Q: The target is a DUF2283 domain-containing protein from Bacillales.

Target sequence: MKYSISQSVKIVDMNDEIMAEVLFDHGDFELSALAVGSSVITNELGLRQFDVVYDRREGKKQRIRIVDIEIDLITQPATTRVYLEPRTLIIGQHDVGEV

Starting minibinder: SRPKILFFAYQRENASLAVVVIVQDGRVEIRPEIEGNPSEEELEDFREKRREIAREFGVEVPELN

Folding the sequences together gives this model.
Amino acid sequence: MKYSISQSVKIVDMNDEIMAEVLFDHGDFELSALAVGSSVITNELGLRQFDVVYDRREGKKQRIRIVDIEIDLITQPATTRVYLEPRTLIIGQHDVGEV
Amino acid sequence: SRPKILFFAYQRENASLAVVVIVQDGRVEIRPEIEGNPSEEELEDFREKRREIAREFGVEVPELN
């Protein structure tokens, strides 16, 4: 079954003020049935300025829970979207530089 | 007032792509961001996503090369 895996990411400054909101698309994957409450392993997310990017340095992996699965029956063909637990990234704290 | 910035980010094997929506003072601007080397298939999919997002925000965008 093909799943589109998405994650909401909120970018904040040091005062917890929202600077940007991101819907991050991890991509489409052909997988066995997924369930809310299961987890996926991805690269850690980090910041390059206001861009959310994978931190591709060795050992930078994270385990993230699936919090919602949405089936869109209006589109042809029908689509299934997985939402991972939302993430907050802080400017100056989660910077990954020039990766 | 400060602009509201929305990113629709698409991470791929050799590229990072994003549609950036900037909302300020009742105006909406949509910009593409592409880094790395997307495949032709990934780029065409990105063009479709950009058109869909532009439609949702009621903004006309020029076609990407």
């Amino acid at each position: 079954m093909k799943y589109s895996i998405s994650q909401s990411v909120k970018i904040v400054d040091m005062n917890d003020e929202i600077m940007a909101e991101v819907l991050f698309d991890h991509g489409d994957f052909e997988l066995s049935a997924l369930a809310v409450g299961s987890s996926v392993i991805t690269n850690e997310l980090g910041l390059r300025q206001f861009d959310v990017v994978y931190d591709r340095r060795e050992g930078k992996k994270q385990r993230i829970r699936i919090v919602d699965i949405e089936i869109d029956l209006i589109t042809q063909p029908a689509t299934t979207r997985v939402y991972l637990e939302p993430r907050t990234l802080i400017i100056g704290q989660h910077d990954v530089g020039e990766v | 007032s400060r602009p509201k910035i929305l990113f629709f980010a698409y991470q791929r094997e050799n590229a990072s792509l994003a549609v950036v929506v900037i909302v300020q003072d009742g105006r909406v601007e949509i910009r593409p961001e592409i880094e790395g080397n997307p495949s032709e298939e990934e780029l065409e999919d990105f063009r479709e996503k950009r058109r869909e997002i532009a439609r949702e925000f009621g903004v006309e965008v020029p076609e990407l090369n």

A: All structures and binding effects discussed here are predicted, not measured.

Q: What does Q11->L, in the binder's first strand, do?

A: Computed binding goes down sharply. Binder Q11 rests against target F24 and Y54 and shares a backbone hydrogen bond with target D25. With leucine, no reliable bound arrangement emerges. Leucine might seem suited to aromatic neighbours, so the loss suggests that glutamine's polar tip or unbranched stem matters.

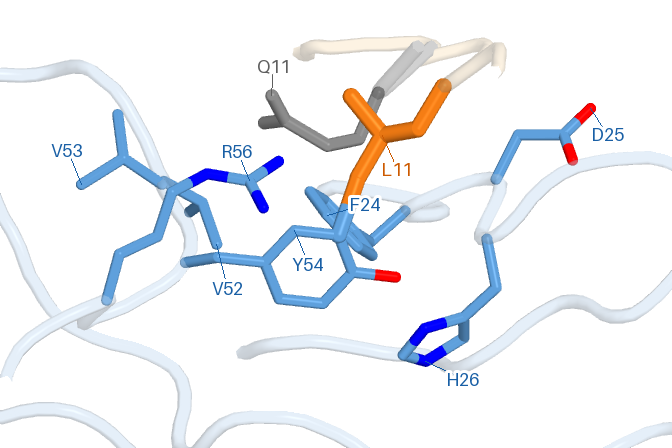
Q11->L, with the old side chain gray, the new one orange, and target residues including F24, D25 and Y54 blue. Only one of the repeated predictions is pictured each time, with dashes for its possible hydrogen bonds; a bond that most other predictions lack is treated as absent in the text.

Q: And R12->A, next door?

A: It is predicted to destabilize the complex severely. Binder R12 forms a salt bridge with target D25 and a hydrogen bond, involving backbone, with target R56. Alanine has neither the reach nor the charge for that bridge, which may be why the binder's placement becomes uncertain.

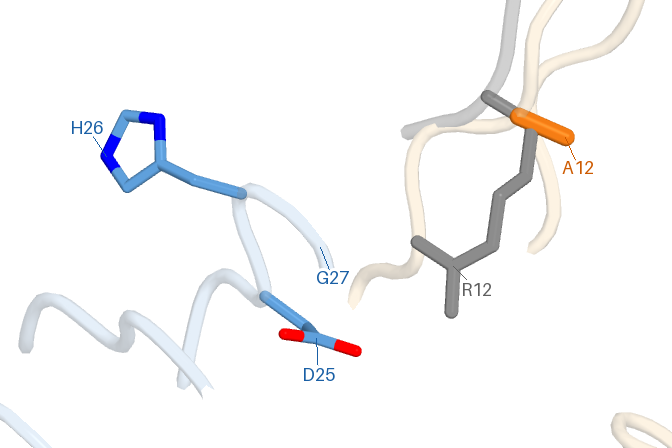
R12->A, overlaid on the earlier design's pose, beside target D25, H26 and G27.

Q: How does E33->D, in the binder's third strand, fare?

A: It ranks far higher and becomes the incumbent, the design that later swaps build on. Either acid sits close to target D51, another negative charge. Aspartate is one carbon shorter and might ease the repulsion, but the contacts show no change that explains the gain.

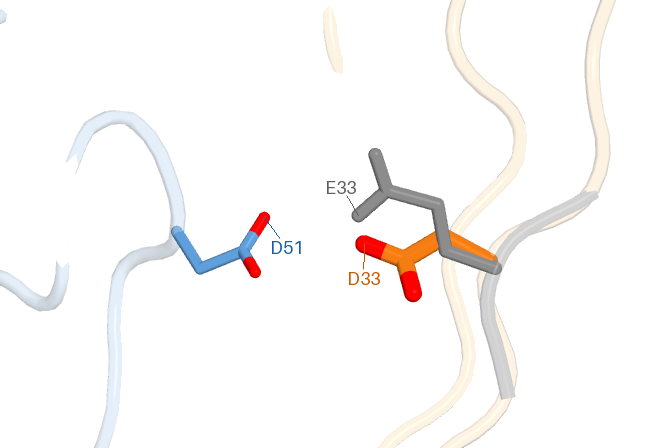
E33->D next to target D51.

Q: What about F8->L + E35->W, on the first and third strands?

A: The pair is expected to reduce affinity greatly, and yields no trustworthy model of the complex. In the incumbent, F8 leans on target L23, while E35 forms a salt bridge with target R48 and lies near the like-charged target D51. Leucine shrinks the first side chain and tryptophan removes the second's charge, but this round cannot separate their effects.

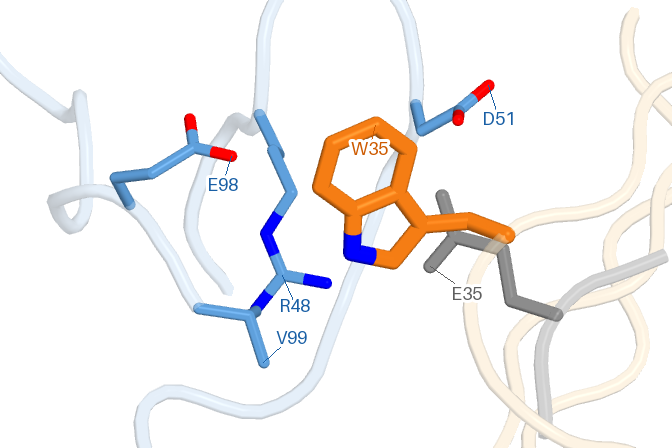
E35->W with target R48, D51, E98 and V99.

Q: What happens with F8->Y?

A: Computed binding drops a long way, and the binder has no clear position. Tyrosine adds only a hydroxyl to the ring that meets target L23. Perhaps that polar group finds no room or no partner in hydrophobic surroundings.

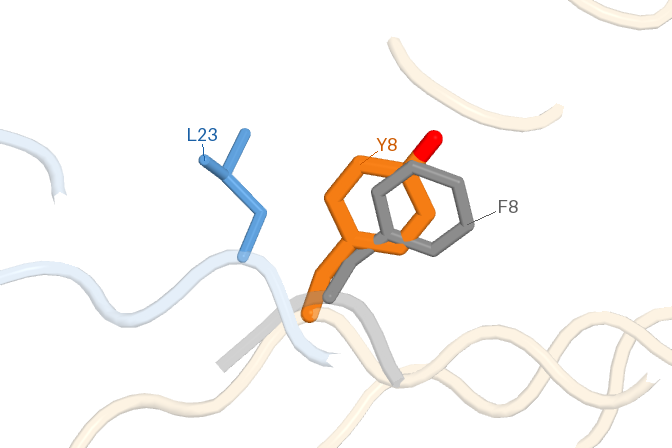
F8->Y beside target L23.

Q: Next is F7->E + R12->M, both in the first strand. How does it rank?

A: Far lower, with no dependable binding mode. Binder F7 covers target A20 and V22, and its backbone pairs with target E21 and L23, joining the proteins strand to strand. Glutamate brings charge to that nonpolar patch, while methionine cannot keep R12's salt bridge to target D25. Either could be costly.

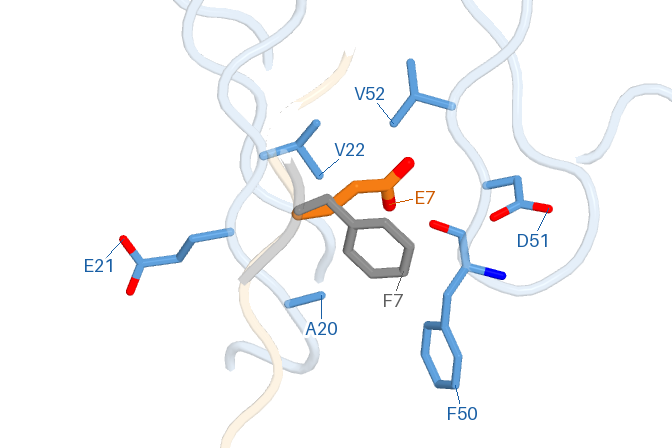
F7->E, overlaid on the earlier design's pose, with target residues including A20, V22 and F50.

Q: And R12->M by itself?

A: That alone is predicted to destabilize the complex greatly, leaving its geometry unresolved. Methionine keeps much of arginine's length but offers target D25 no opposite charge. Together with the alanine result, this points to the charged head as the important part.

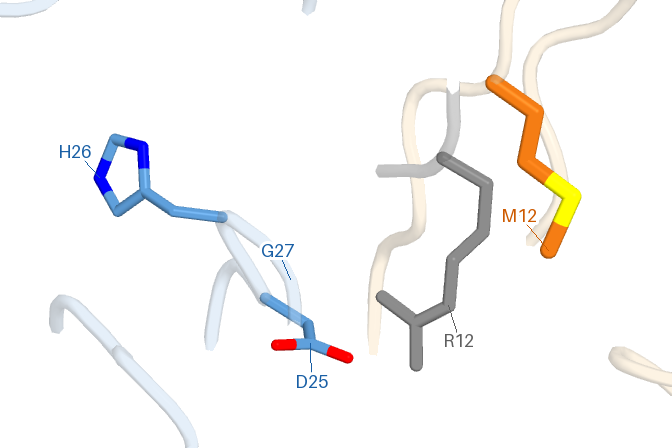
R12->M near target D25, H26 and G27.

Q: Where does Q11->Y land?

A: It ranks far below the incumbent. A tyrosine could in principle stack with target F24 and Y54, the rings that glutamine touches, yet no convincing complex is predicted. Its bulk may disturb the backbone pairing with target D25.

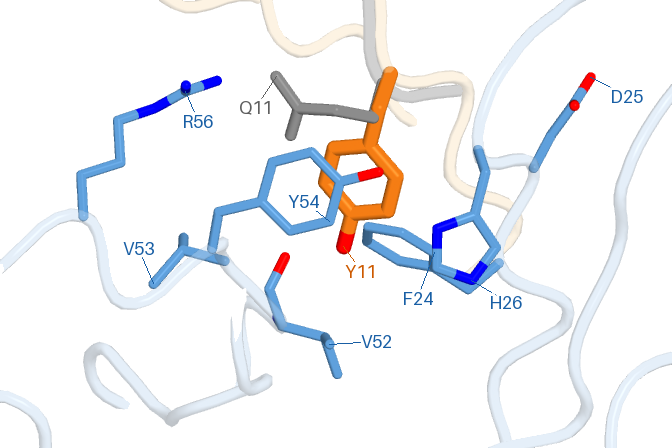
Q11->Y, overlaid on the earlier design's pose, among target residues including F24, D25 and Y54.

Q: What does F8->L do alone?

A: Expected affinity is greatly reduced, and the binder cannot be placed with confidence. Leucine is still hydrophobic, so the contact with target L23, or the binder's own fold, seems to need phenylalanine's size and flat shape. This swap could account for the earlier loss with E35->W, whose own effect remains unknown.

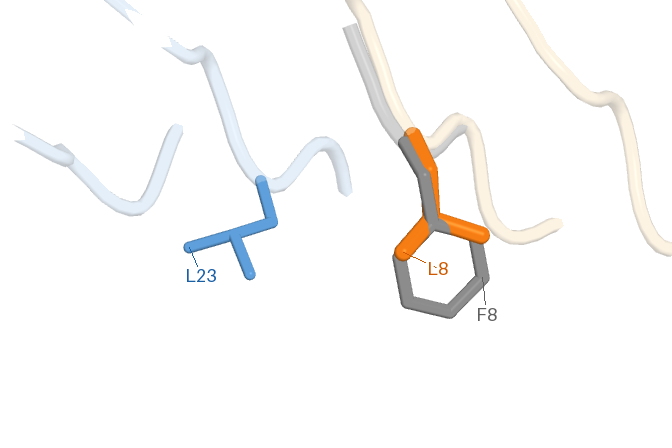
F8->L alongside target L23.

Q: How about F7->H + Y10->N, again in the first strand?

A: Computed binding falls steeply, with no well-defined docking. Histidine puts a more polar ring where F7 meets target A20 and V22, and asparagine removes the broad ring that binder Y10 lays against target D25. Both plausibly weaken packing, though neither can be singled out.

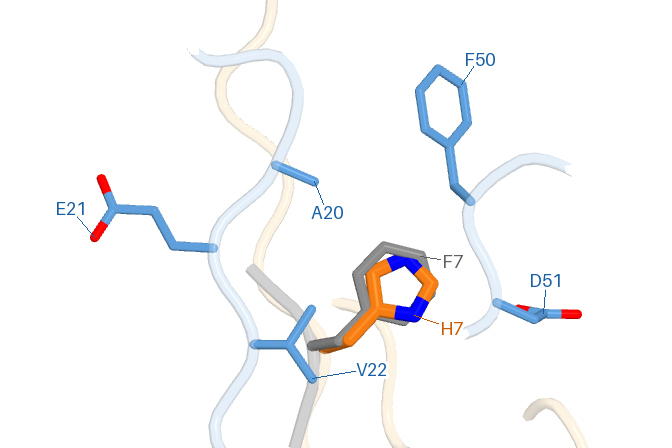
F7->H, overlaid on the earlier design's pose, with target A20, E21, V22, F50 and D51.

Q: What is the prediction for Q11->R?

A: A strongly destabilized complex, of uncertain structure. Arginine is polar like glutamine, but longer and charged. Polarity alone apparently cannot reproduce glutamine's fit against target F24 and Y54, even with the acidic target D25 nearby.

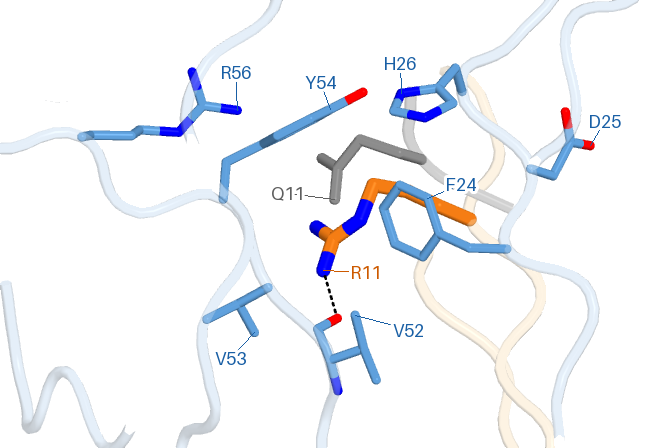
Q11->R amid target residues including F24, D25, Y54 and R56.

Q: And the combination Q11->L + D33->R?

A: It ranks much lower and gives no credible bound structure. Arginine at binder position 33 could in theory turn repulsion from target D51 into attraction. However, it comes with the loss of glutamine beside target F24 and Y54, a swap already very costly in the starting design, so the arginine cannot be judged.

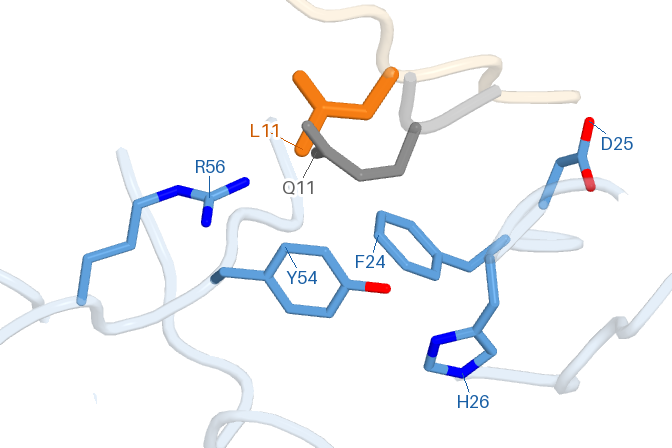
Q11->L with target F24, D25, H26, Y54 and R56.

Q: What comes of F7->I?

A: Computed binding goes up, and this design, still carrying D33, is the new incumbent. Isoleucine keeps the backbone hydrogen bonds to target E21 and L23 and the contact with target V22, while giving up target A20. Beta-branched side chains favor strands, so it may steady the paired edge; the contacts alone do not explain the gain.

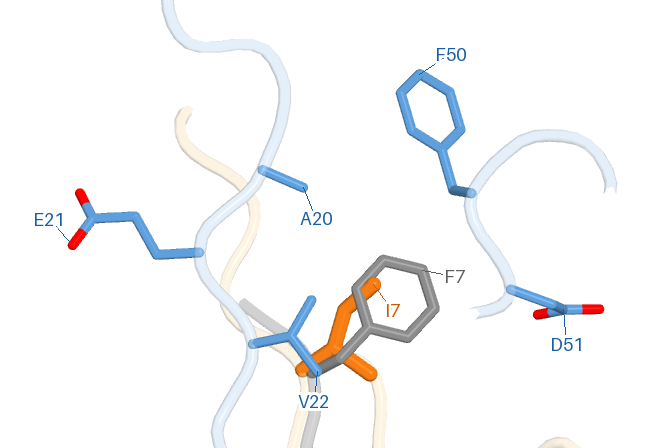
F7->I near target A20, E21, V22, F50 and D51.

Q: How does Q11->F compare?

A: It is expected to reduce affinity markedly. Phenylalanine touches target F24 and Y54 as glutamine does and also reaches target V53, while binder L6 picks up a contact with target E21. But the backbone hydrogen bond to target D25 disappears. The added packing seemingly cannot pay for disrupted strand pairing.

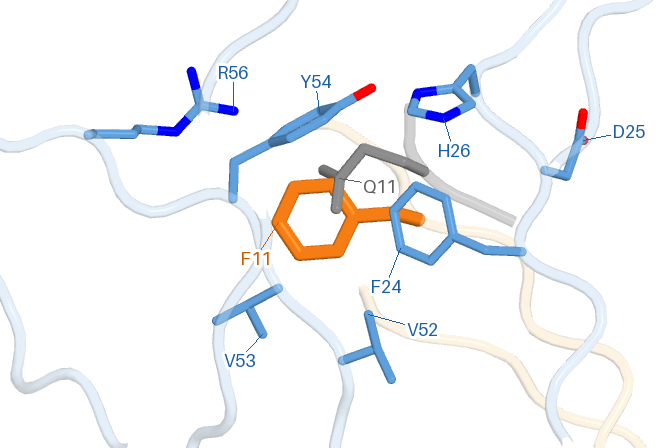
Q11->F among target residues including F24, D25, V53 and Y54.

Q: What about I5->Y + D33->E, on the first and third strands?

A: Together they are predicted to stabilize the complex, and both join I7 in the incumbent. Like isoleucine, binder Y5 sits on target A20 and pairs its backbone with target E21. The restored E33 remains near target D51. Tyrosine's larger surface may help, but the swaps are not separated. The earlier advantage of D33 may depend on the surrounding sequence.

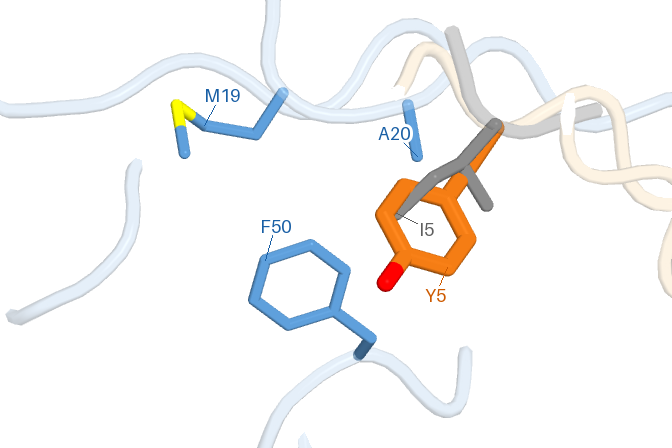
I5->Y beside target M19, A20 and F50.

Q: And Y5->F?

A: That ranks lower, so tyrosine stays. Phenylalanine preserves both the contact with target A20 and the backbone bond to target E21. The hydroxyl therefore appears useful here, although no identified contact shows why.

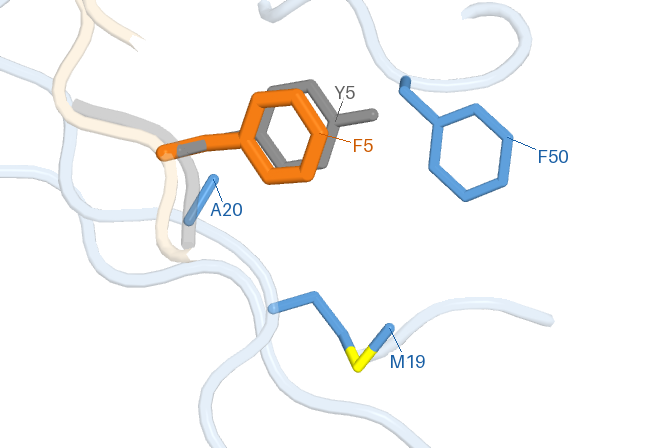
Y5->F beside target M19, A20 and F50.

Q: Which design is best overall?

A: The one carrying I5->Y + F7->I, with position 33 back at its original glutamate. It ranks far higher than the start, and its interface is predicted with confidence.

Its sequence: SRPKYLIFAYQRENASLAVVVIVQDGRVEIRPEIEGNPSEEELEDFREKRREIAREFGVEVPELN

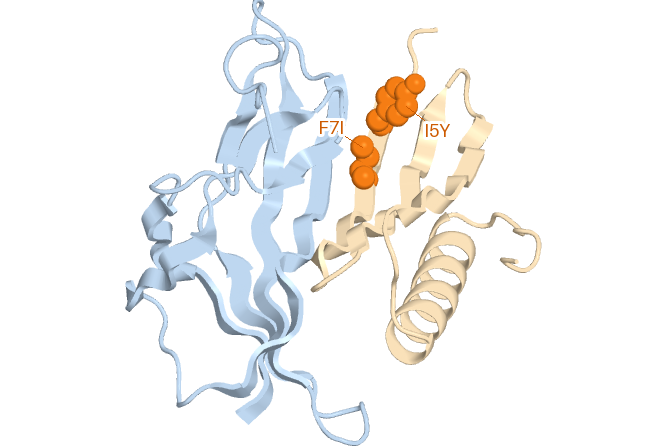
The whole final complex, with the target pale blue, the binder pale orange, and the changed side chains Y5 and I7 as orange spheres.

Q: So what does this target want from a binder?

A: The predictions favor a strand that pairs with the target's own, through backbone hydrogen bonds from binder positions 5, 7, 9 and 11 to target E21, L23 and D25. Along it, they favor tyrosine at 5 over target A20, isoleucine at 7 against target V22, phenylalanine at 8 on target L23, glutamine at 11 beside target F24 and Y54, and arginine at 12 to meet the charge of target D25.

The best model also sets binder L6, A9 and Y10 against target E21, F24 and D25 respectively, with salt bridges from binder R2 to target E17 and binder E35 to target R48, though no round isolates their value. Both acids appear at binder position 33 in high-ranking designs.

The predictions argue against removing the charge at 12, putting leucine or tyrosine at 8, or replacing Q11 with leucine, arginine, tyrosine or phenylalanine. Polar residues at 7 look unpromising too, but only on the evidence of paired swaps. Extra packing appears to be a poor trade when it costs backbone pairing.